The binder covered a patch of a thioredoxin domain-containing protein where two strands and the turn between them lie beside neighboring helices. This surface offered hydrophobic side chains, exposed backbone groups and a positively charged arginine.

Target sequence: MSRIVELSAPQFARFVAKGSSVVLFSASWCKPCKEMKPVFVDLEAKLHALAVFGKIDIAVSPTIAQMYGIRTVPSLAVFHEGRLLKVFAGSKSVSALKKAIVTELEDAS

The binder was a nanobody (VHH) that met this patch with its three binding loops, CDR1, CDR2 and CDR3.

Starting sequence: QVQLQESGGGLVQAGGSLRLSCAASGRTFYILYMGWYRQAPGKEREFVATISYGGSTYYADSVKGRFTISRDNAKNTVYLQMNSLKPEDTAVYYCAATTRNQVTSDLEDVEYEKWGQGTQVTVSS

In silico complex, binder last:
């Protein structure tokens, strides 16, 4: 069973409010987002002890992407205690993202 | 940890223009919202304008059409372009910022964590 939460706009604030979280911004019309799906699943499996993982569809919830200046999909946003630490735009490898996310979370704690 | 430094205040004739700037420094997190408030003598501090990191804006009714808020995310600086100034705009103007996520339907409901020292704007008749 996946621990990745499918987020609606009302759920978003609570989801990122406490601890660390990683959110994938995607859209159904986005071809590169399809490539990012298995990367995100693998990333969650590797990092579930450090952060909760969620995804949000910007076609359904565009206001959230607009607030964070997310202009491209896929994008991956890292939060800590309700505050945005980092945005990674575009497709990236599991290895690169895992290293970068761990670094950001260590620097925030 | 966020520190705010305002500039651009001064004395101006009614109908004139001023541009306020506020630079933010010392941040670890993205500054999700920045805004401007003002306080006239003997009155409560009142909302003027807010802008999100992504550029969404909201204005108090009293300044709509005359004031424009903008931000440069690369410089972490918010601006307030004030045109068609009136004596009623005379106040100390405060820059505000927060790194806290506040996903809300109304930008007017943003709660700010950090405030600048204020800059005086005086509009003479």
């Amino acid at each position: 069973m996946s621990r990745i939460v499918e987020l609606s706009a009302p759920q978003f604030a609570r989801f990122v409010a406490k601890g660390s979280s990683v959110v994938l911004f995607s859209a159904s019309w986005c071809k590169p987002c399809k490539e990012m799906k298995p990367v995100f699943v693998d990333l969650e499996a590797k990092l579930h002890a450090l952060a909760v993982f969620g995804k949000i569809d910007i076609a359904v919830s565009p206001t959230i992407a607009q607030m964070y200046g997310i202009r491209t999909v896929p994008s991956l946003a890292v939060f800590h205690e309700g505050r945005l630490l980092k945005v990674f735009a575009g497709s990236k490898s599991v290895s690169a993202l895992k290293k970068a996310i761990v670094t950001e979370l260590e620097d925030a704690s | 940890q966020v520190q705010l430094q305002e500039s651009g205040g001064g004395l101006v004739q009614a109908g004139g223009s001023l541009r306020l700037s506020c630079a933010a420094s010392g941040r670890t997190f993205y500054i999700l919202y920045m805004g401007w408030y003002r306080q006239a003598p003997g009155k409560e501090r009142e909302f003027v304008a807010t802008i999100s990191y992504g550029g969404s804006t909201y204005y108090a009714d009293s300044v709509k059409g005359r004031f424009t808020i903008s931000r440069d995310n690369a410089k972490n600086t918010v601006y307030l372009q004030m045109n068609s100034l009136k004596p009623e705009d005379t106040a100390v103007y405060y820059c505000a910022a927060t790194t806290r996520n506040q996903v809300t339907s109304d930008l007017e409901d943003v709660e700010y964590e950090k405030w600048g020292q204020g800059t005086q704007v005086t509009v003479s008749s």

Residues are numbered sequentially along each chain, not by an antibody convention. All structures and binding effects described here were computed, and none was measured. Each step edited the current lead, the best design up to that point, which at first was the starting sequence.

## Step 1: Position 113

The first edit put aspartate in place of Glu113, a CDR3 residue that formed a salt bridge with the target's Arg83. Predicted binding was much weaker, and the edit was dropped. The variant had no reliable modelled position on the target, so any explanation is an inference from the old contacts. Aspartate keeps the negative charge but is one methylene shorter, and it may have fallen short of the arginine.

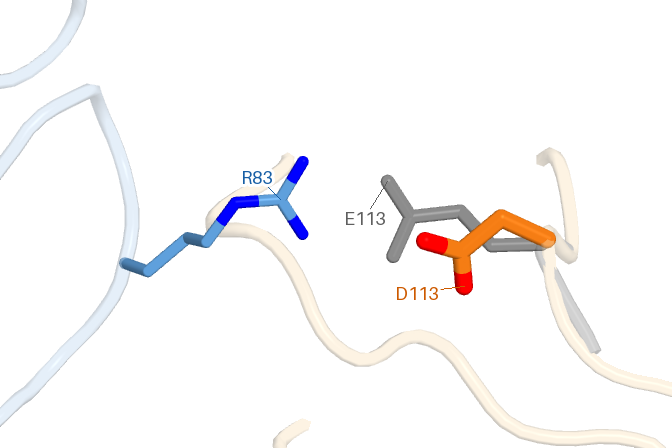
Aspartate in place of Glu113 near target Arg83, laid onto the earlier pose, with the old side chain gray, the new one orange and target residues blue. The close-ups each come from a single predicted structure, whose polar contacts are dashed; the text follows the consensus of the predictions, so the two can differ.

## Step 2: Position 30

Valine was tried in place of Tyr30 in CDR1. The tyrosine lay along the target strand from Leu84 to Val87, pairing its backbone with that of Leu84 and also hydrogen bonding to the backbone of Val87. The calculation disfavored the edit, so tyrosine stayed. Valine's contacts could not be established, but such a short side chain would probably cover less of the strand, and it has no hydroxyl to offer.

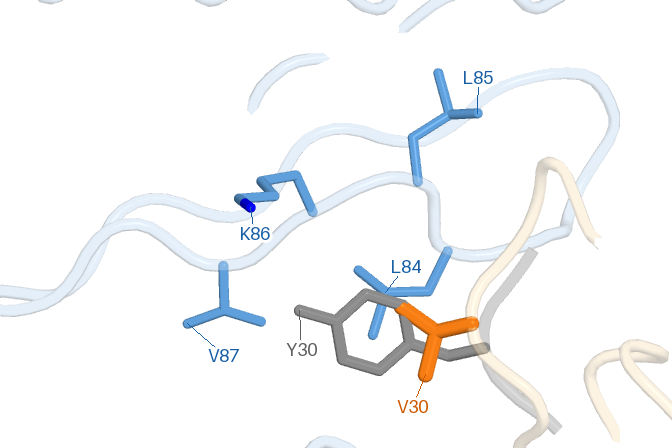
Valine in place of Tyr30, beside target Leu84, Leu85, Lys86 and Val87.

## Step 3: Position 101

This step placed aspartate in place of Asn101 in CDR3. The asparagine hydrogen bonded to the target's Tyr68 and rested against its Gly82, with which it shared a backbone hydrogen bond. The result was a large predicted loss, and the current lead stood. No dependable complex emerged. The two side chains are nearly the same shape, which suggests that the cost came from bringing a charge into a sheltered site or from losing the amide's hydrogen bond donor.

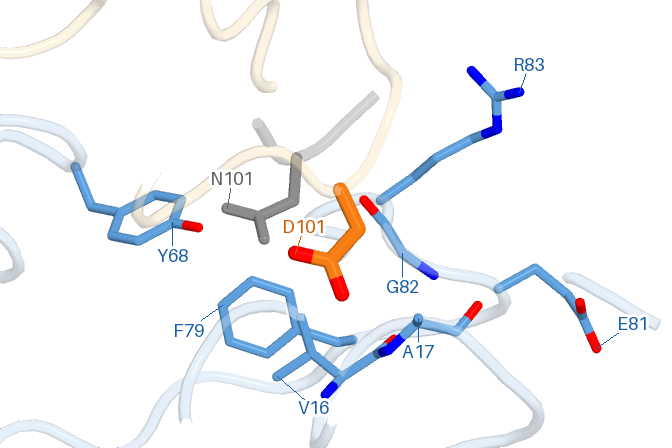
Aspartate in place of Asn101, overlaid on the earlier pose near target Val16, Tyr68, Phe79 and Gly82.

## Step 4: Positions 32 and 54

Two edits came together: glutamate in place of Leu32 in CDR1 and leucine in place of Gly54 in CDR2. Leu32 touched the target's Tyr68 and Leu84, while Gly54 made a backbone hydrogen bond with the target's Met67. The pair was strongly disfavored by the calculation, and neither was kept. The binder's placement was uncertain. A charge against hydrophobic neighbors or crowding at the glycine site could each have been responsible.

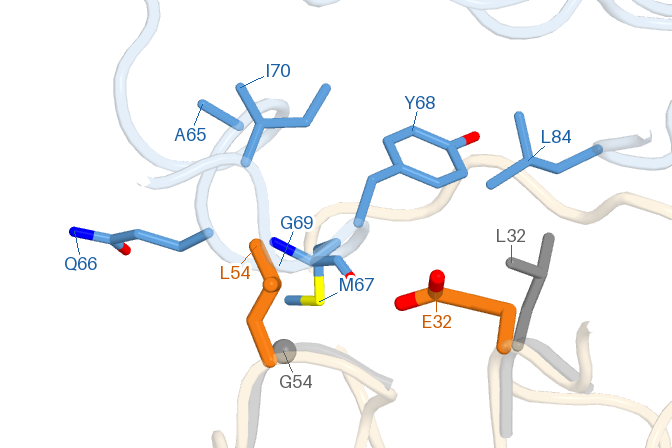
Glutamate in place of Leu32 and leucine in place of Gly54, laid onto the earlier pose by target Met67, Tyr68 and Leu84.

## Step 5: Position 30

Isoleucine went in place of Tyr30, the binder residue stretched along the target's Leu84 to Val87. The variant was predicted to bind more weakly and was set aside. Its contacts were unresolved, as valine's had been. Together the two results suggest that hydrophobicity alone was insufficient, and that tyrosine's long, flat ring and hydroxyl suited the strand better.

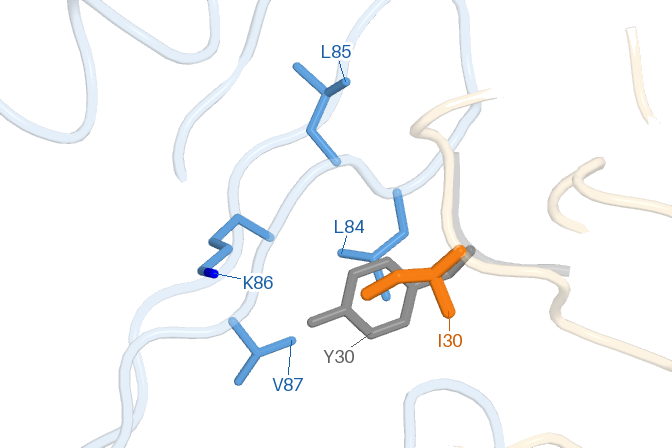
Isoleucine in place of Tyr30, alongside target Leu84 through Val87.

## Step 6: Position 100

The edit was tyrosine in place of Arg100, a CDR3 residue whose positive charge sat near that of the target's Arg83. Predicted binding was far weaker, and arginine remained. The variant found no convincing position on the target. Separating like charges ordinarily helps, so the old contact does not explain this outcome.

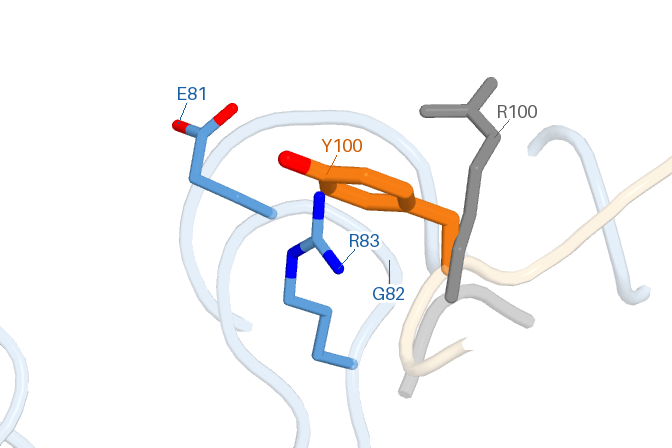
Tyrosine in place of Arg100, superimposed on the earlier pose near target Glu81, Gly82 and Arg83.

## Step 7: Position 100

Threonine, small and uncharged, was put in place of Arg100, next to the target's Arg83. This brought a large predicted loss and was discarded. There was again no trustworthy structure to inspect. Since a small replacement fared poorly as well as a large one, bulk alone seems an unlikely cause. Arginine may have supported the shape of CDR3 in a way its target contacts did not reveal.

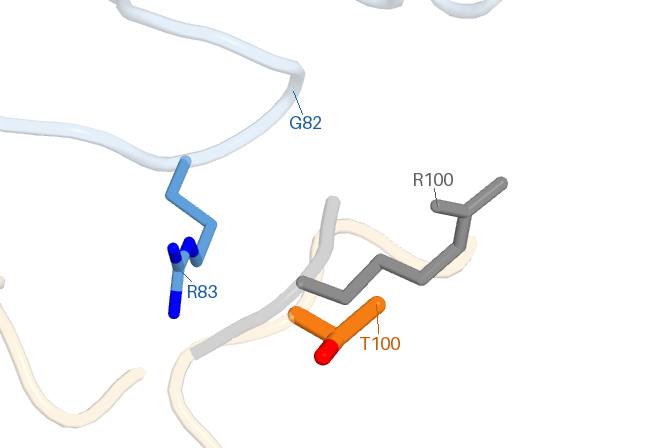
Threonine in place of Arg100, with target Gly82 and Arg83.

## Step 8: Position 53

In CDR2, threonine was tried in place of Tyr53, which only grazed the target's Met67, Tyr68 and Gly69. The edit was predicted to be highly deleterious and was not retained. No clear binding arrangement resulted, and such light contacts hardly account for so large an effect. The ring may have helped hold its own loop in position.

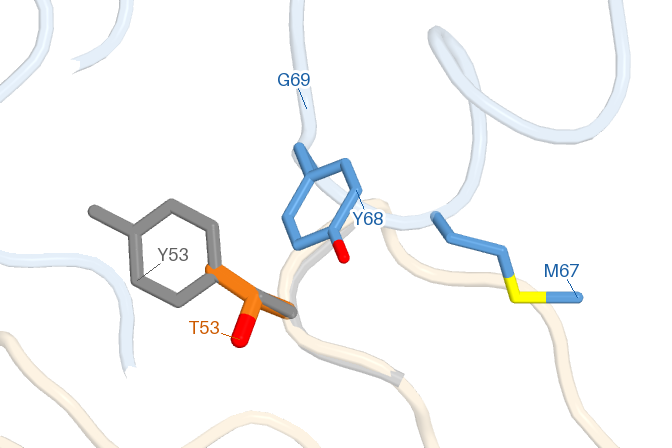
Threonine in place of Tyr53, laid onto the earlier pose beside target Met67, Tyr68 and Gly69.

## Step 9: Positions 54 and 100

This variant carried aspartate in place of Gly54 and serine in place of Arg100. The glycine bonded to the backbone of the target's Met67, and the arginine lay near the target's Arg83. It was predicted to bind much more weakly, leaving the current lead unchanged. The complex could not be modelled with any certainty. The loss agreed with the earlier Arg100 replacements, but could not be assigned to either edit.

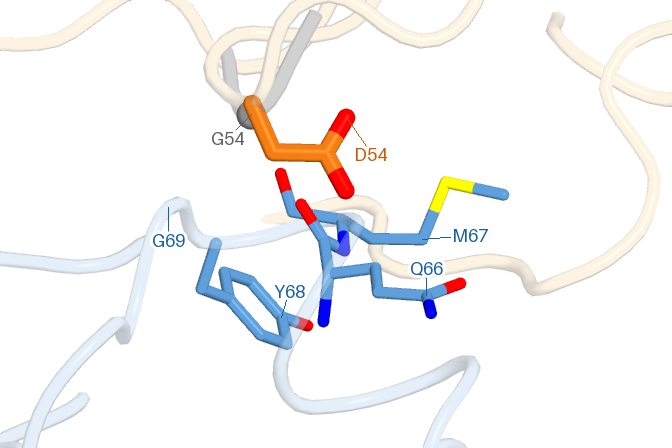
Aspartate in place of Gly54, overlaid on the earlier pose by target Gln66 through Gly69.

## Step 10: Position 54

Serine alone went in place of Gly54, the binder's backbone partner for the target's Met67. The calculation strongly disfavored it, and glycine was kept. The new contacts were undetermined. Glycine permits close approaches and backbone angles that other residues find costly, so even a small side chain may have disturbed the hydrogen bond. The same reasoning would fit the variants carrying leucine and aspartate here.

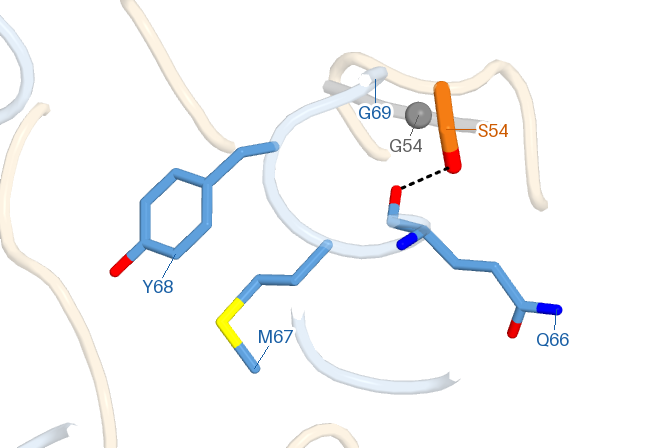
Serine in place of Gly54, near target Gln66, Met67, Tyr68 and Gly69.

## Step 11: Position 29

Aspartate was introduced in place of Phe29, whose ring in CDR1 rested on the target's Arg83, Leu84 and Leu85. A large predicted loss followed, so the edit was dropped. The binder could not be placed reliably. Although an acid might pair with the nearby arginine, losing a broad nonpolar surface next to two leucines probably outweighed any such attraction.

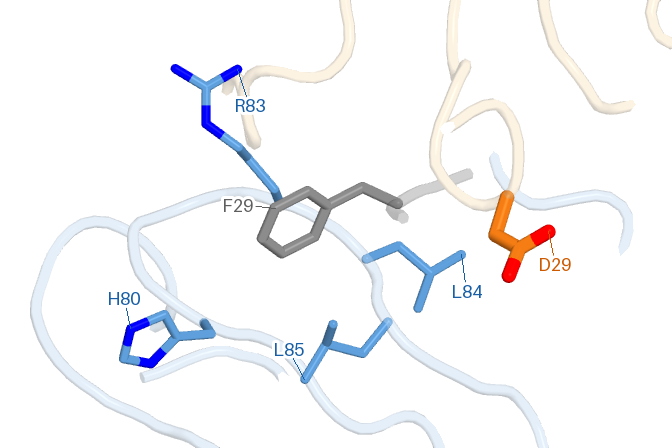
Aspartate in place of Phe29, set onto the earlier pose by target His80, Arg83, Leu84 and Leu85.

## Step 12: Position 99

The edit put tyrosine in place of Thr99, a CDR3 residue that both touched and hydrogen bonded to the target's Arg83. Predicted binding was weaker, and threonine stayed.

Tyrosine still leaned on Arg83, but the hydrogen bond was gone. Elsewhere, the binder's Tyr30 lost its bond to the backbone of target Val87, and its Leu32 exchanged contact with target Leu84 for Met67. The binder's Asn101 also gained contact with target Ala13. The larger ring seems to have shifted the interface, at a cost that the new contacts did not repay.

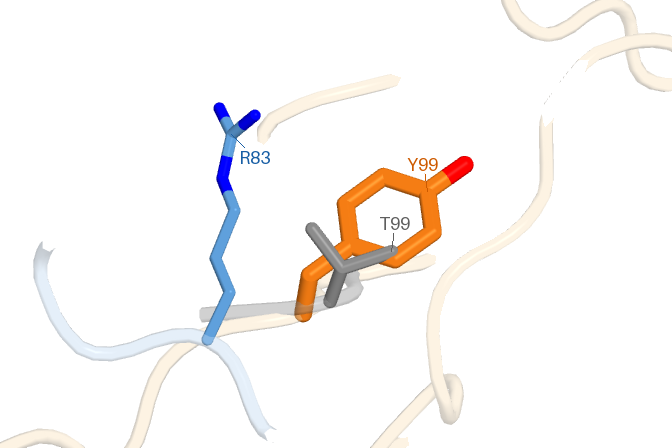
Tyrosine in place of Thr99, next to target Arg83.

## Step 13: Positions 29 and 101

Glutamate in place of Phe29 was combined with tryptophan in place of Asn101. The phenylalanine covered the target's Arg83 to Leu85, and the asparagine bonded to the target's Tyr68 and Gly82. The combination was predicted to be severely deleterious and went no further. It gave no credible bound structure. An acid at position 29 echoed step 11, and tryptophan may have been too large for its site, but their separate effects were unknown.

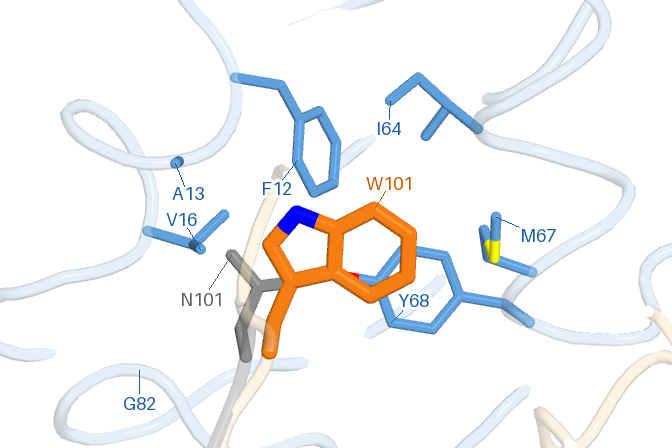
Tryptophan in place of Asn101, laid onto the earlier pose among target Phe12, Ala13, Val16, Tyr68 and Gly82.

## Step 14: Position 28

Methionine was tried in place of Thr28, a CDR1 residue that just brushed the target's Leu85. The calculation favored the edit, and this variant became the current lead.

Met28 settled against the target's Leu85 and reached Ala108 in a nearby helix, while the binder's Phe29 gained contact with target His80. Methionine's long, flexible, nonpolar side chain probably spanned a gap that threonine could not. It extended the hydrophobic contact made by CDR1 while leaving Phe29 and Tyr30 on the strand.

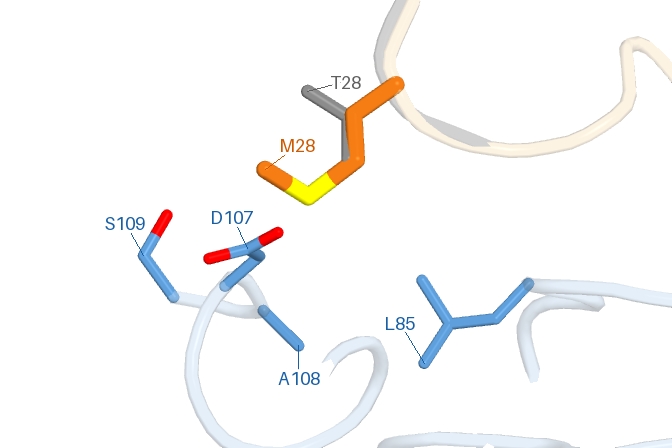
Methionine in place of Thr28, with target Leu85, Asp107, Ala108 and Ser109.

## Step 15: Positions 32 and 100

With Met28 retained, this step put proline in place of Leu32 and phenylalanine in place of Arg100. In the current lead, the leucine touched target Tyr68 and Leu84, and the arginine lay against target Arg83. Predicted binding was much weaker, and both edits were discarded. No well-defined complex was obtained. Proline may have distorted CDR1, and every earlier variant lacking Arg100 had also fared poorly, so either edit could have contributed.

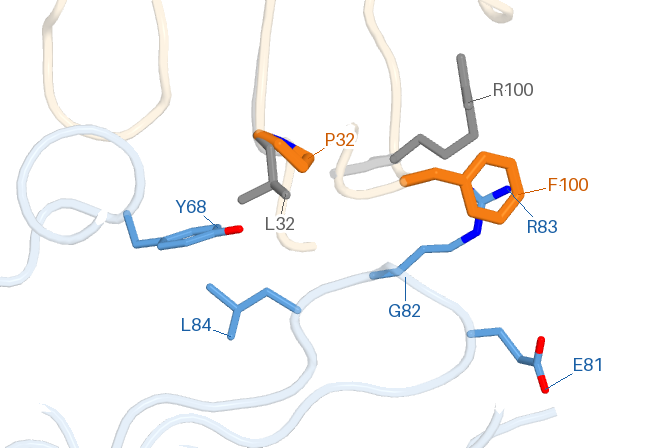
Proline in place of Leu32 and phenylalanine in place of Arg100, overlaid on the earlier pose near target Tyr68, Arg83 and Leu84.

## Step 16: Position 32

Isoleucine went in place of Leu32, which sat against the target's Tyr68 and Leu84. The variant was predicted to bind more tightly and took over as the current lead.

Ile32 kept both contacts and added the target's Met67. The binder's Tyr33 also regained a contact with Met67 that it had made in the starting design. Isoleucine matches leucine in size and nonpolar character but branches closer to the backbone, so the gain probably reflected a better local fit.

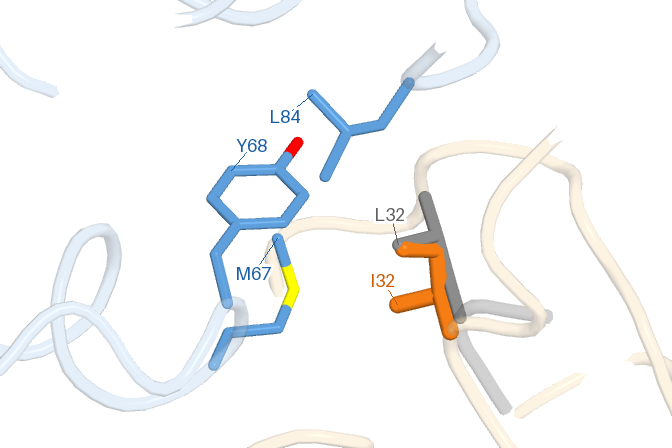
Isoleucine in place of Leu32, among target Met67, Tyr68 and Leu84.

## Step 17: Position 105

Aspartate was placed in CDR3 in place of Ser105, which had no consistent contact with the target. The edit was predicted to be beneficial and joined Met28 and Ile32 in the current lead. Asp105 made only glancing contact with the target's Thr63, too little to explain the gain. An effect on loop shape or overall charge was possible.

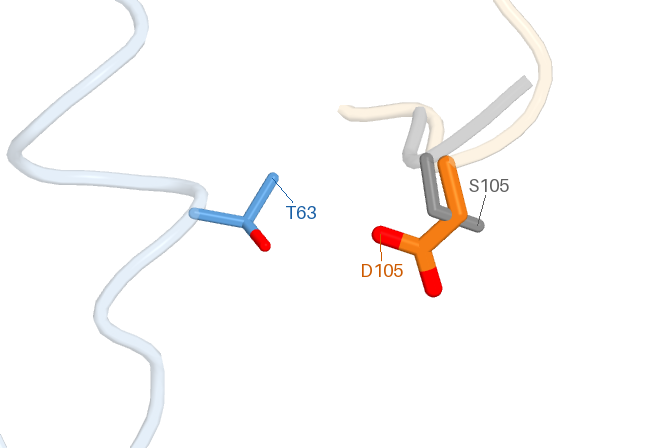
Aspartate in place of Ser105, near target Thr63.

## Step 18: Positions 32 and 101

This step put leucine back in place of Ile32 and valine in place of Asn101. The isoleucine touched the target's Met67, Tyr68 and Leu84, and the asparagine hydrogen bonded to target Tyr68 and to the backbone of Gly82. The pair gave a predicted gain, and both edits entered the current lead.

Val101 kept the backbone bond to Gly82 and nestled among the target's Phe12, Ala13, Val16, Tyr68, Phe79 and Gly82. Its side chain could not hydrogen bond to Tyr68, but the binder's Tyr33 now did so and also lay against that ring. The binder's Ser52 gained a bond to the backbone of target Met67. Some packing was lost: binder position 32 no longer reached target Met67, Phe29 left target His80, and Val103 left target Phe12.

A compact nonpolar residue plausibly suited this largely hydrophobic pocket, which would also fit the losses in variants with charged aspartate or bulky tryptophan. Valine was never tested alone, however, so the gain belongs to the pair.

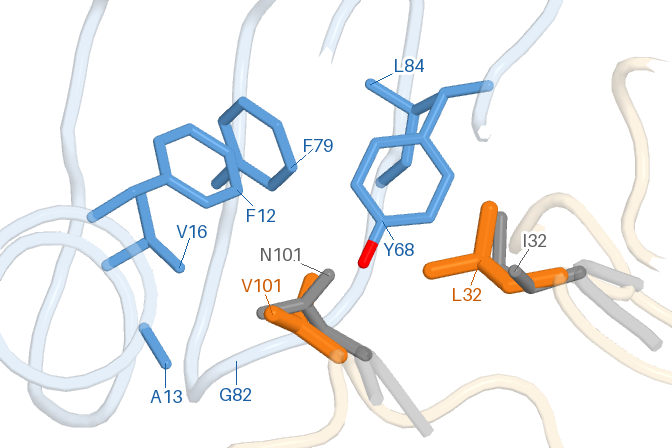
Valine in place of Asn101 and leucine in place of Ile32, with target Phe12, Ala13, Val16, Tyr68, Phe79, Gly82 and Leu84.

## Step 19: Position 32

Tyrosine was tried in place of Leu32, which again touched the target's Tyr68 and Leu84. The edit was heavily disfavored by the calculation, and leucine remained. The variant's position on the target was unresolved. A site that accepted both leucine and isoleucine probably lacked room for a rigid ring with a polar tip.

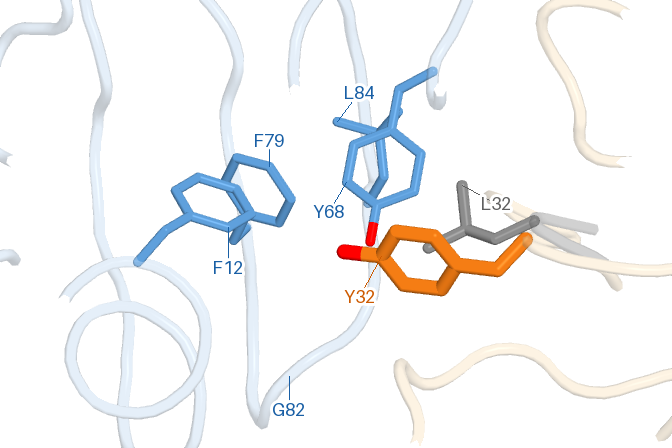
Tyrosine in place of Leu32, laid onto the earlier pose among target Phe12, Tyr68, Phe79, Gly82 and Leu84.

## What the predictions favor

The best design overall came from step 18. It differed from the start by methionine in place of Thr28, valine in place of Asn101 and aspartate in place of Ser105. Its predicted binding was much stronger than that of the starting design, and its interface was modelled with confidence.

Final sequence: QVQLQESGGGLVQAGGSLRLSCAASGRMFYILYMGWYRQAPGKEREFVATISYGGSTYYADSVKGRFTISRDNAKNTVYLQMNSLKPEDTAVYYCAATTRVQVTDDLEDVEYEKWGQGTQVTVSS

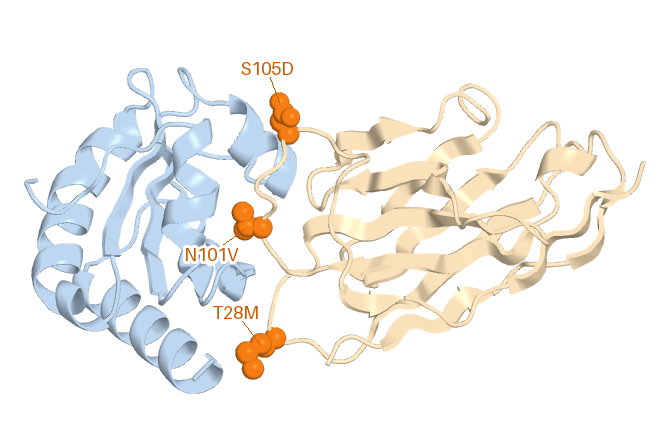
The whole final complex, with the target pale blue, the binder pale orange and the side chains that differ from the start as orange spheres.

Along the target strand from Arg83 to Val87, the predictions favor large, mostly nonpolar CDR1 side chains: methionine at 28, phenylalanine at 29 and a hydrogen-bonding tyrosine at 30. At the target's Arg83 they favor polar partners of suitable length, the binder's Thr99 and Glu113. Around the target's Tyr68, they favor leucine or isoleucine at binder position 32, with the best result from Leu32 paired with a compact valine at 101. Beside the target's Met67 they favor glycine at 54. The binder's Tyr33, Ser52 and Leu107 also touched Met67 in the final model, but were never varied.

The predictions argue against acids at binder positions 29 and 101, aromatic bulk at 32 and 99, smaller aliphatic residues at 30, a shorter acid at 113 and even a small side chain at 54. They also favor keeping the binder's Tyr53, Arg100 and Asp105, whose target contacts gave little sign of their value.